Engineer: The target is the phage head closure protein from Clostridium sp.
Target sequence: MSISSSIINVGELKQLLELQRMEVTTDSSGFMEEELVTFAKCRCKVEFDDRLMREVFKDDGIDTTIVRIFTIRYVPNVTIKDRILFKGNVYEIYGFNNINEENRFLKIWARAIEQ
Starting binder, the first template: GFHPLTFNELAKAFARRLREKFKDGKLSREEVRELMQRFIELFGDGNDEEDEEIEELFALLEADPDAFFDDWEEYVEKRNQ

Predicted complex (target, then binder):
Amino acid sequence: MSISSSIINVGELKQLLELQRMEVTTDSSGFMEEELVTFAKCRCKVEFDDRLMREVFKDDGIDTTIVRIFTIRYVPNVTIKDRILFKGNVYEIYGFNNINEENRFLKIWARAIEQ
Amino acid sequence: GFHPLTFNELAKAFARRLREKFKDGKLSREEVRELMQRFIELFGDGNDEEDEEIEELFALLEADPDAFFDDWEEYVEKRNQ
């Protein structure tokens, strides 16, 4: 069986997410507030595998059942300080992979923040 | 708290955990292969040239599992180039 099925197909990027970043804003009274502000809206593919995530993150003290891998077209300057908003849930980014370092696709692994 | 890991750090830590479970008899060769392939699919890159290298690597798992795990680190580092 071929493993070339891991090649990313843009047609599979069908769902929507928002990339968010903490910004400082000032209201009309001069008070400073921090809020998450969307800086990119991306089509994505969302994947998960509970058994694999247990093996990858087992000793990190997190609930792996809420870890997801998001594939998007490349967005520059994403950091682990950024957040993903997906289907009403905010996700904390644990890392990402610029596929083949080509600046075409970005895989992001992230965990939903409990509320 | 969880500290973020780079792709290389995740891949090496993952393989180390699988190696220990394999040595303890908790994973079969088939299960090691399946988990490693799934890791590459989810976290890795899609590259046709790496398909042949992956097949050669997994062939080693049958003959010499210790060599397979040792060579995994080399494979992971090559994917980040």
């Amino acid at each position: 069986m071929s493993i070339s099925s891991s090649i990313i197909n843009v047609g599979e990027l069908k769902q929507l997410l928002e990339l968010q970043r903490m910004e400082v804003t000032t209201d009309s009274s001069g008070f400073m507030e921090e809020e998450l502000v969307t800086f990119a809206k991306c089509r994505c593919k969302v994947e998960f595998d509970d058994r694999l995530m247990r093996e990858v993150f087992k000793d990190d003290g997190i609930d792996t059942t809420i870890v997801r891998i998001f594939t998007i077209r490349y967005v520059p300057n994403v950091t682990i300080k950024d957040r993903i908003l997906f289907k009403g849930n905010v996700y904390e980014i644990y890392g990402f992979n610029n596929i083949n370092e080509e600046n075409r696709f970005l895989k992001i692994w992230a965990r939903a923040i409990e509320q | 708290g969880f500290h973020p890991l780079t792709f290389n750090e995740l891949a090496k830590a993952f393989a180390r955990r699988l190696r220990e479970k394999f040595k303890d008899g908790k994973l079969s060769r088939e299960e090691v292969r399946e988990l490693m392939q799934r890791f590459i699919e989810l976290f890795g890159d899609g590259n046709d040239e790496e398909d042949e290298e992956i097949e050669e690597l997994f062939a080693l798992l049958e003959a010499d599992p210790d060599a397979f795990f040792d060579d995994w680190e080399e494979y992971v580092e090559k994917r980040n180039q």
Every structure and every verdict on binding here comes from computation, and none has been measured.
My first candidate carries R38Y, F43M, D45H and N47S. Give me a call on it: keep, cut, or indifferent?

Analyst: Cut; predicted binding worsens by a wide margin, and the template stays as it is. In the template, Arg38 on helix 2 forms a salt bridge with the target's Asp49 and lies against its Leu52. Phe43, at the end of that helix, sits among the target's Leu52, Met53, Val56, Ile69 and Trp109. In the loop that follows, Asp45 hydrogen-bonds to the target's Asn97 and to the backbone of Asn100, while Asn47 only grazes Asn100. The candidate gives no pose reliable enough to read new contacts from. Losing the positive charge at 38 may hurt, but four mutations came together and none can be singled out.

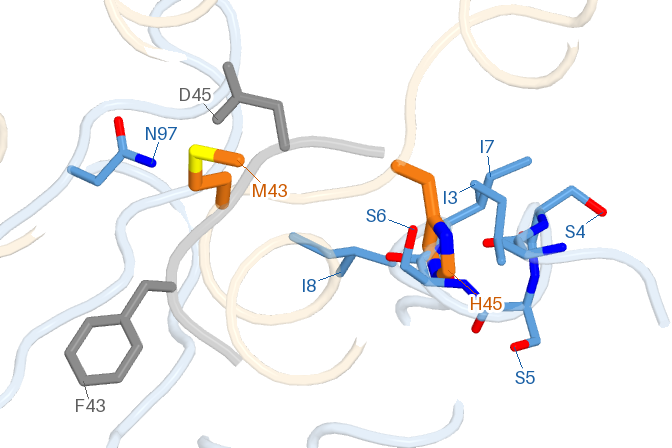
F43M and D45H laid onto the earlier design's pose, with old side chains in gray, new ones in orange and target residues, including Ile7, Ile8 and Asn97, in blue. Here and below, any dashes link polar atoms that lie close in one sampled model; the text counts only contacts that most of the models share.

Engineer: Does D45G alone reduce how well the binder holds onto the target?

Analyst: No, the predicted hold becomes firmer, and D45G joins the template. That is not obvious from the site itself. Asp45 had its hydrogen bonds to Asn97 and the backbone of Asn100, and also touched Ile99. Gly45 has no side chain to replace them and merely comes near the target's Ile7 and Ile99. Elsewhere, the binder's Phe2 now meets Glu92, Phe7 meets Asn97 and Glu41 meets Ser6. Those gains may compensate, but the contacts don't settle why the glycine comes out ahead.

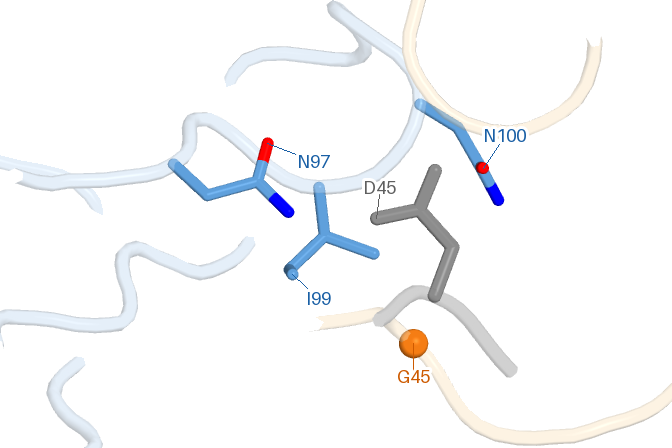
D45G in the loop after helix 2, with the target's Asn97, Ile99 and Asn100.

Engineer: Next, R17A with E41W. Is this pair expected to increase the affinity of the binder for the target?

Analyst: No; a decrease is expected, so the template is unchanged. Arg17, on helix 1, hydrogen-bonds to the backbone of the target's Glu55 and Val56 and forms a salt bridge with Asp59. Ala17 only brushes Glu55. On helix 2, Trp41 trades Glu41's contact with Ser6 for one with Ile7, while the backbone hydrogen bond from position 41 to Lys107 survives. Phe43 also loses touch with Val56 and Phe57, though Phe39 gains Leu52. A likely factor is that alanine has neither the charge nor the polarity to replace arginine, but the pair was not separated.

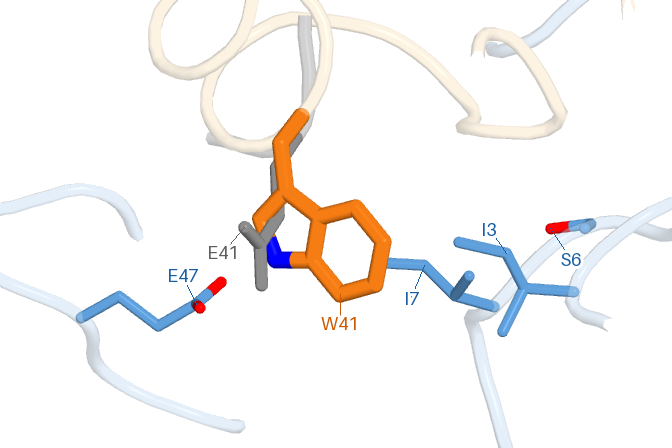
E41W on helix 2, with the target's Ile3, Ser6, Ile7 and Glu47.

Engineer: Could L10M and F39Y together boost binding to the target?

Analyst: No, they likely reduce it, and neither is carried forward. The local contacts would have suggested otherwise. Leu10, on helix 1, touches the target's Val56 and Trp109; Met10 keeps both and adds Phe57. Phe39, on helix 2, rests on Val56; Tyr39 keeps that and adds Leu52. The losses are elsewhere: Phe2 leaves Glu92, Pro4 leaves Tyr94 and Phe43 leaves Phe57. The contacts don't clearly explain the decline, and the two mutations can't be told apart.

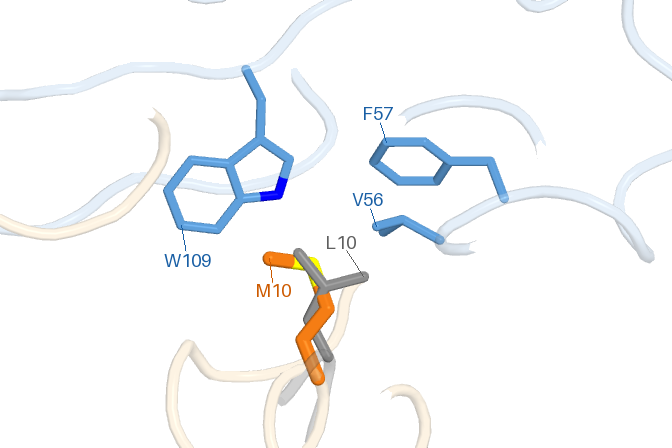
L10M on helix 1, with the target's Val56, Phe57 and Trp109.

Engineer: If I adopted F2P, L5Y, L35D and E41K as one candidate, would it be worth keeping for binding purposes?

Analyst: Not especially; predicted binding barely changes, so the template stands. In the N-terminal loop, Phe2 touches Glu92 and Tyr94, whereas Pro2 has no lasting contact. Tyr5 stays loosely near Tyr94 and Trp109, much as Leu5 did. On helix 2, Leu35 lies against the target's Arg51 and Leu52; Asp35 gives up that packing for a salt bridge with Arg51, as its negative charge allows. Lys41 loses Ser6 but keeps the backbone hydrogen bond to Lys107. Contacts from Pro4, Phe7 and Lys21 also go. Gains and losses may cancel, but a flat result for four mutations doesn't show that each is harmless.

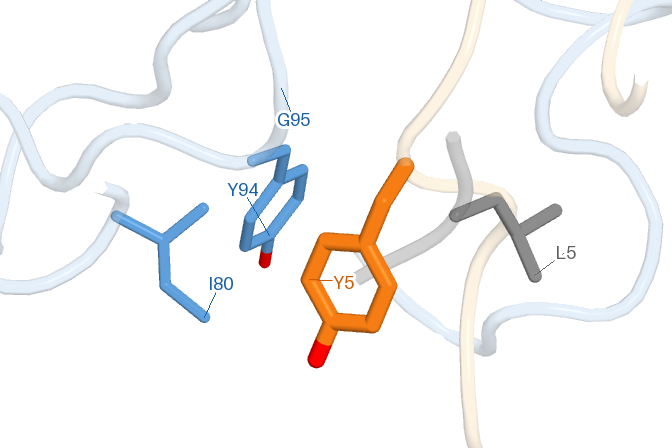
L5Y in the N-terminal loop, with the target's Ile80, Tyr94 and Gly95.

Engineer: So if I introduce R38S and R79Y, does binding go down?

Analyst: Yes, it is predicted to drop, and the template keeps both arginines. Arg38 holds its salt bridge with Asp49 and its packing against Leu52, while Ser38 only skims those two residues. Near the C-terminus, on helix 4, Arg79 is close to Asn100 without really engaging it; Tyr79 gains a hydrogen bond and packing with the target's Ser4. That new contact doesn't rescue the candidate. Serine is short and uncharged, so it can't replace the salt bridge, which probably matters, though R79Y may contribute too.

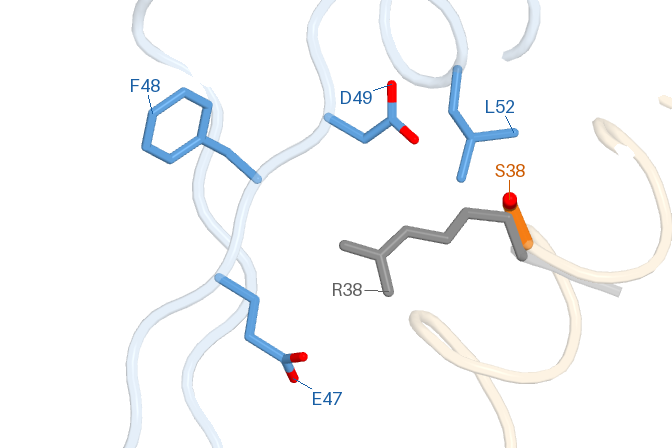
R38S on helix 2, with the target's Glu47, Phe48, Asp49 and Leu52.

Engineer: Give me a call on R17W plus L18N: keep, cut, or indifferent?

Analyst: Cut; predicted binding worsens, and the template is retained. Trp17 hydrogen-bonds to the target's Glu55 and lies against it, but Arg17's salt bridge with Asp59 is gone. Leu18, the next residue on helix 1, rests on the same Glu55, and Asn18 makes no stable contact. Nearby, Lys21 loses its own salt bridge with Glu55. New contacts appear from the binder's Glu41, Glu50 and Glu55, yet they don't offset the damage. The loss of charge pairing along helix 1 is a plausible reason, with the share of each mutation unknown.

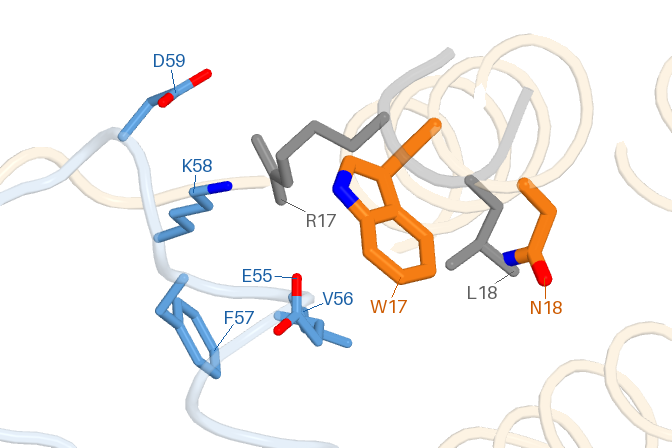
R17W and L18N on helix 1, with the target's Glu55, Val56, Phe57, Lys58 and Asp59.

Engineer: Does H3S reduce how well the binder holds onto the target?

Analyst: No, the predicted hold is unaffected, and the template keeps His3. This residue sits in the N-terminal loop and makes no stable contact with the target, either as histidine or as serine. With nothing at the interface to gain or lose, a flat result is what one would expect.

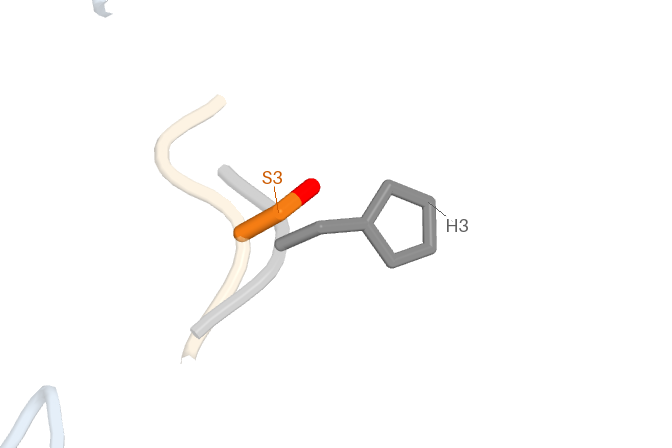
H3S in the N-terminal loop, where no target residue is close enough to be drawn.

Engineer: Is L5G with F43L expected to increase the affinity of the binder for the target?

Analyst: No; a decrease is expected, and neither mutation is kept. In this template Phe43 touches the target's Leu52, Met53, Val56, Phe57, Ile69 and Trp109. Leu43 keeps only Ile69 and Trp109, along with the backbone hydrogen bond to Asn97. Gly5 still passes near Tyr94, but without a side chain. Phe2 and Glu41 lose contacts as well. Leucine is smaller than phenylalanine and probably fills this greasy pocket less well, although L5G may share the blame.

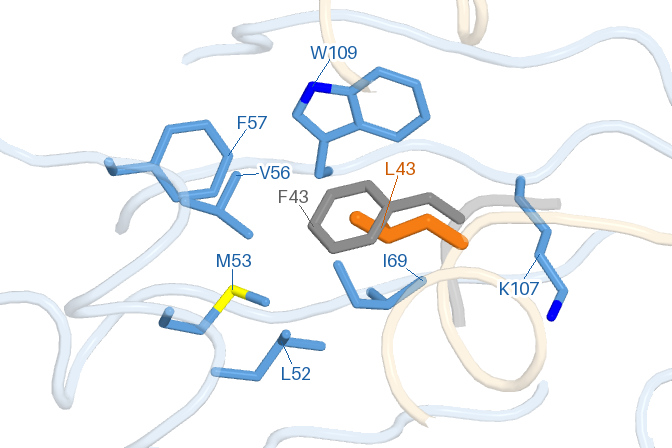
F43L at the end of helix 2, with the target's Leu52, Met53, Val56, Phe57, Ile69, Lys107 and Trp109.

Engineer: Could F14L and D48E boost binding to the target?

Analyst: Yes, they likely do, and both enter the template. On helix 1, Phe14 lies against the target's Leu52, Glu55 and Val56; Leu14 gives up Leu52 and keeps the other two. In the loop after helix 2, Asp48 skirts Ser4, while Glu48 skirts Ile7. Leu5 now makes backbone hydrogen bonds to Tyr94 and Trp109, and Phe39 reaches Leu52. Against that, Phe2, Pro4 and Phe7 each lose a contact. The smaller leucine may let its neighbors settle better, but this pair alone can't show which mutation helps.

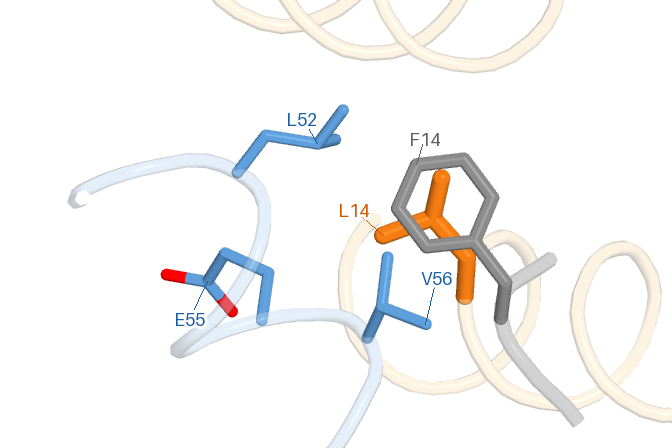
F14L on helix 1, with the target's Leu52, Glu55 and Val56.

Engineer: Then a single reversal, L14F, with Glu48 left in place. If it were adopted, would it be worth keeping for binding purposes?

Analyst: No, predicted binding declines with it, so Leu14 stays. Phe14 recovers its contact with Leu52 and still touches Glu55 and Val56. Phe7 also regains Asn97 and Trp109. In return, Leu5 loses its backbone hydrogen bond to Trp109, and Phe39 loses Leu52. This isolates position 14: with Glu48 present, leucine is favored over phenylalanine. The bulkier ring touches more locally but seems to cost more around it.

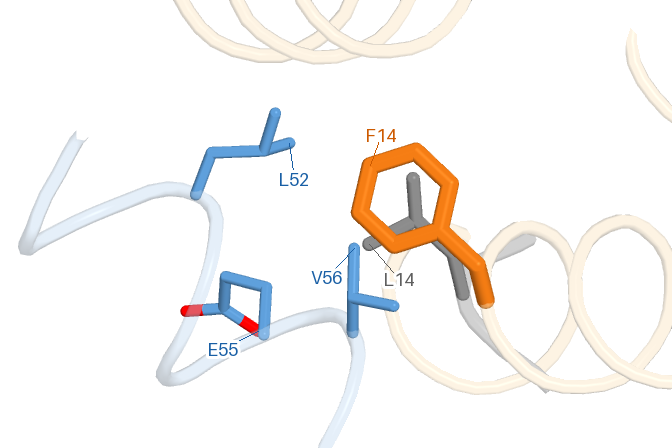
L14F on helix 1, with the target's Leu52, Glu55 and Val56.

Engineer: So if I introduce L5Y and L42E, does binding go down?

Analyst: Yes, it is predicted to drop, and the template keeps both leucines. Tyr5 looks good by itself: it keeps Leu5's contact with Phe57 and its backbone hydrogen bonds, and adds Ile62 and Tyr94. On helix 2, Leu42 rests on Glu47 and Ile69. Glu42 loses Ile69, picks up Leu52 and puts a negative charge near the target's Glu47 and Asp49. The backbone hydrogen bond to Lys107 remains. Repulsion between like charges is the likelier problem, though the mutations were not tested apart.

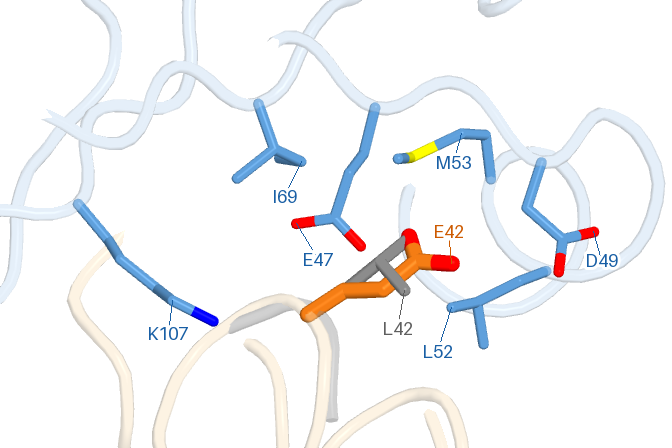
L42E on helix 2, with the target's Glu47, Asp49, Leu52, Met53, Ile69 and Lys107.

Engineer: Give me a call on R17E, E31K, L42P and N80L in one candidate: keep, cut, or indifferent?

Analyst: Cut; predicted binding worsens severely, and the template is untouched. Arg17 has its salt bridge with Asp59, and Glu31, on helix 2, has one with the target's Arg51. Leu42 touches Glu47 and Ile69, and Asn80, on helix 4, only grazes Asn97. No trustworthy pose emerges for the candidate, so its contacts are unknown. Glu17 and Lys31 would each set like charge against like, which may contribute, but no single mutation can be blamed.

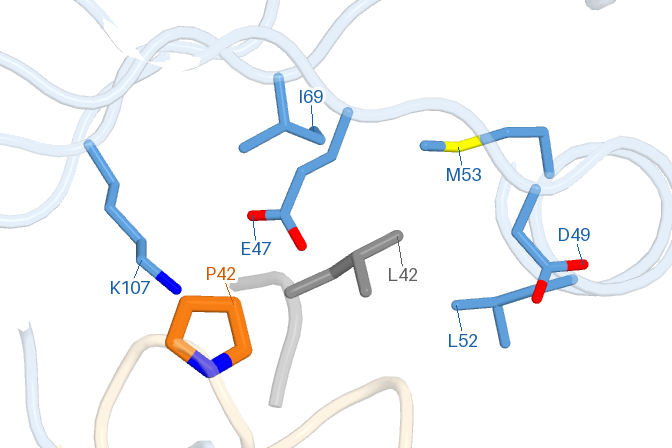
L42P laid onto the earlier design's pose, with the target's Glu47, Asp49, Leu52, Met53, Ile69 and Lys107.

Engineer: Does the set F2K, F7Y, R17H and E50D reduce how well the binder holds onto the target?

Analyst: No, the predicted hold becomes firmer, and all four join the template. His17 keeps the hydrogen bond to the backbone of Glu55, replaces the salt bridge with Asp59 by a hydrogen bond, and lies against Lys58 and Asp59. Tyr7, on helix 1, settles against Asn97, which Phe7 only grazed. Lys2 hovers near Ile80 just as Phe2 did, and Asp50 makes no stable contact. Leu14 also regains Leu52. Histidine is polar enough to preserve links that alanine lost, but credit belongs to the set.

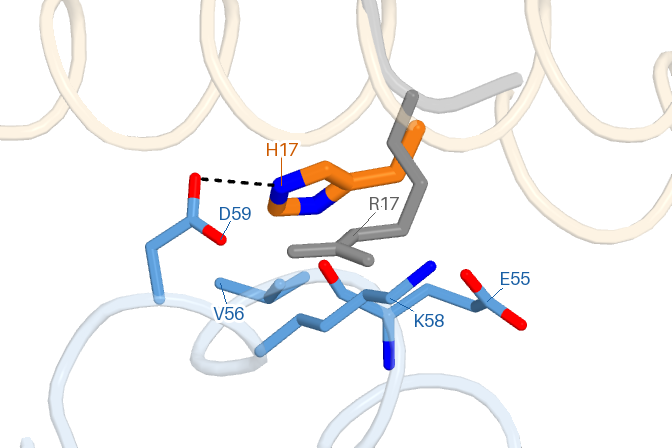
R17H on helix 1, with the target's Glu55, Val56, Lys58 and Asp59.

Engineer: Is the combination H17Y, K21E, L42E and G44P expected to increase the affinity of the binder for the target?

Analyst: No; a large decrease is expected, and the template keeps all four original residues. His17 has its hydrogen bonds to Asp59 and the backbone of Glu55. Lys21 pairs with Glu55 in a salt bridge. Leu42 touches Glu47 and Leu52, and both it and Gly44 make backbone hydrogen bonds to Lys107. The candidate has no dependable pose. Glu21 would face the target's Glu55 with the same charge, a plausible fault, but the mutations can't be separated.

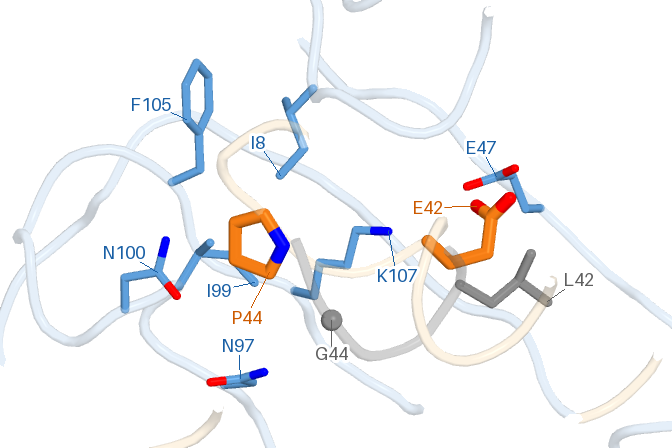
L42E and G44P laid onto the earlier design's pose, with target residues including Glu47, Asn97, Asn100 and Lys107.

Engineer: Could R38S with L42E boost binding to the target?

Analyst: No, the pair likely reduces it greatly, and the template stands. Arg38 now has salt bridges with both Glu47 and Asp49, and packs against Leu52. Ser38 only skims Asp49 and Leu52. Glu42 touches Glu47 and Phe48 but brings its negative charge close to Glu47 and Asp49. The backbone hydrogen bond to Lys107 holds, and the binder's Asp51 and Ile54 even gain contacts. Removing a positive charge while adding a negative one beside an acidic patch probably explains much of the loss.

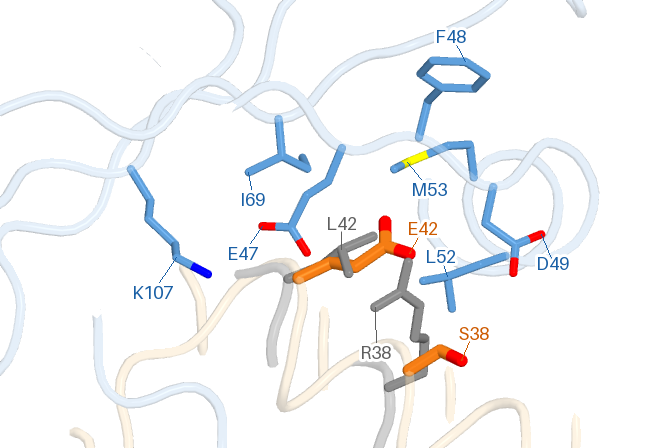
L42E and R38S on helix 2, with the target's Glu47, Phe48, Asp49, Leu52, Met53, Ile69 and Lys107.

Engineer: Which design is the overall best?

Analyst: The current template, with F2K, F7Y, F14L, R17H, D45G, D48E and E50D. It is predicted to bind far better than the starting binder.
Final binder: GKHPLTYNELAKALARHLREKFKDGKLSREEVRELMQRFIELFGGGNEEDDEEIEELFALLEADPDAFFDDWEEYVEKRNQ

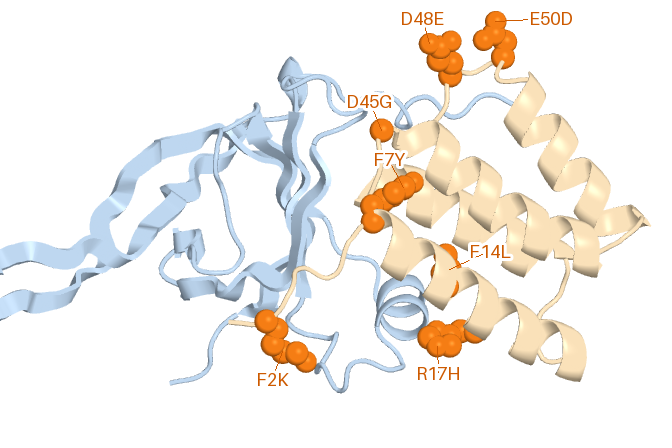
The whole final complex, target in pale blue and binder in pale orange, with side chains that differ from the start as orange spheres.

Engineer: So what does this target want from a binder?

Analyst: The predictions favor a greasy center with matched charges around it. Phe43 fills the hydrophobic pocket, and candidates with methionine or leucine there fared worse, though always alongside other mutations. Leu42 should stay hydrophobic: glutamate or proline appeared only in losing combinations. At 14, leucine is favored over phenylalanine, a comparison made in isolation.

Around that center, Arg38 suits the target's acidic Glu47 and Asp49, Lys21 suits Glu55, and Glu31 suits Arg51. Position 17 seems to need a polar side chain that reaches both Asp59 and the backbone of Glu55. Histidine is in the best design, but its own share is unproven.

Glycine is favored at 45, again in isolation, even though aspartate made more hydrogen bonds. Position 3 looks free to vary. Position 5 is unresolved, since tyrosine there appeared in both a flat and a losing combination.

Above all, avoid negative charge beside Glu47 and Asp49, and avoid giving up the salt bridges. And don't judge a mutation by its new contacts alone: L14F gained some and was still predicted to bind worse.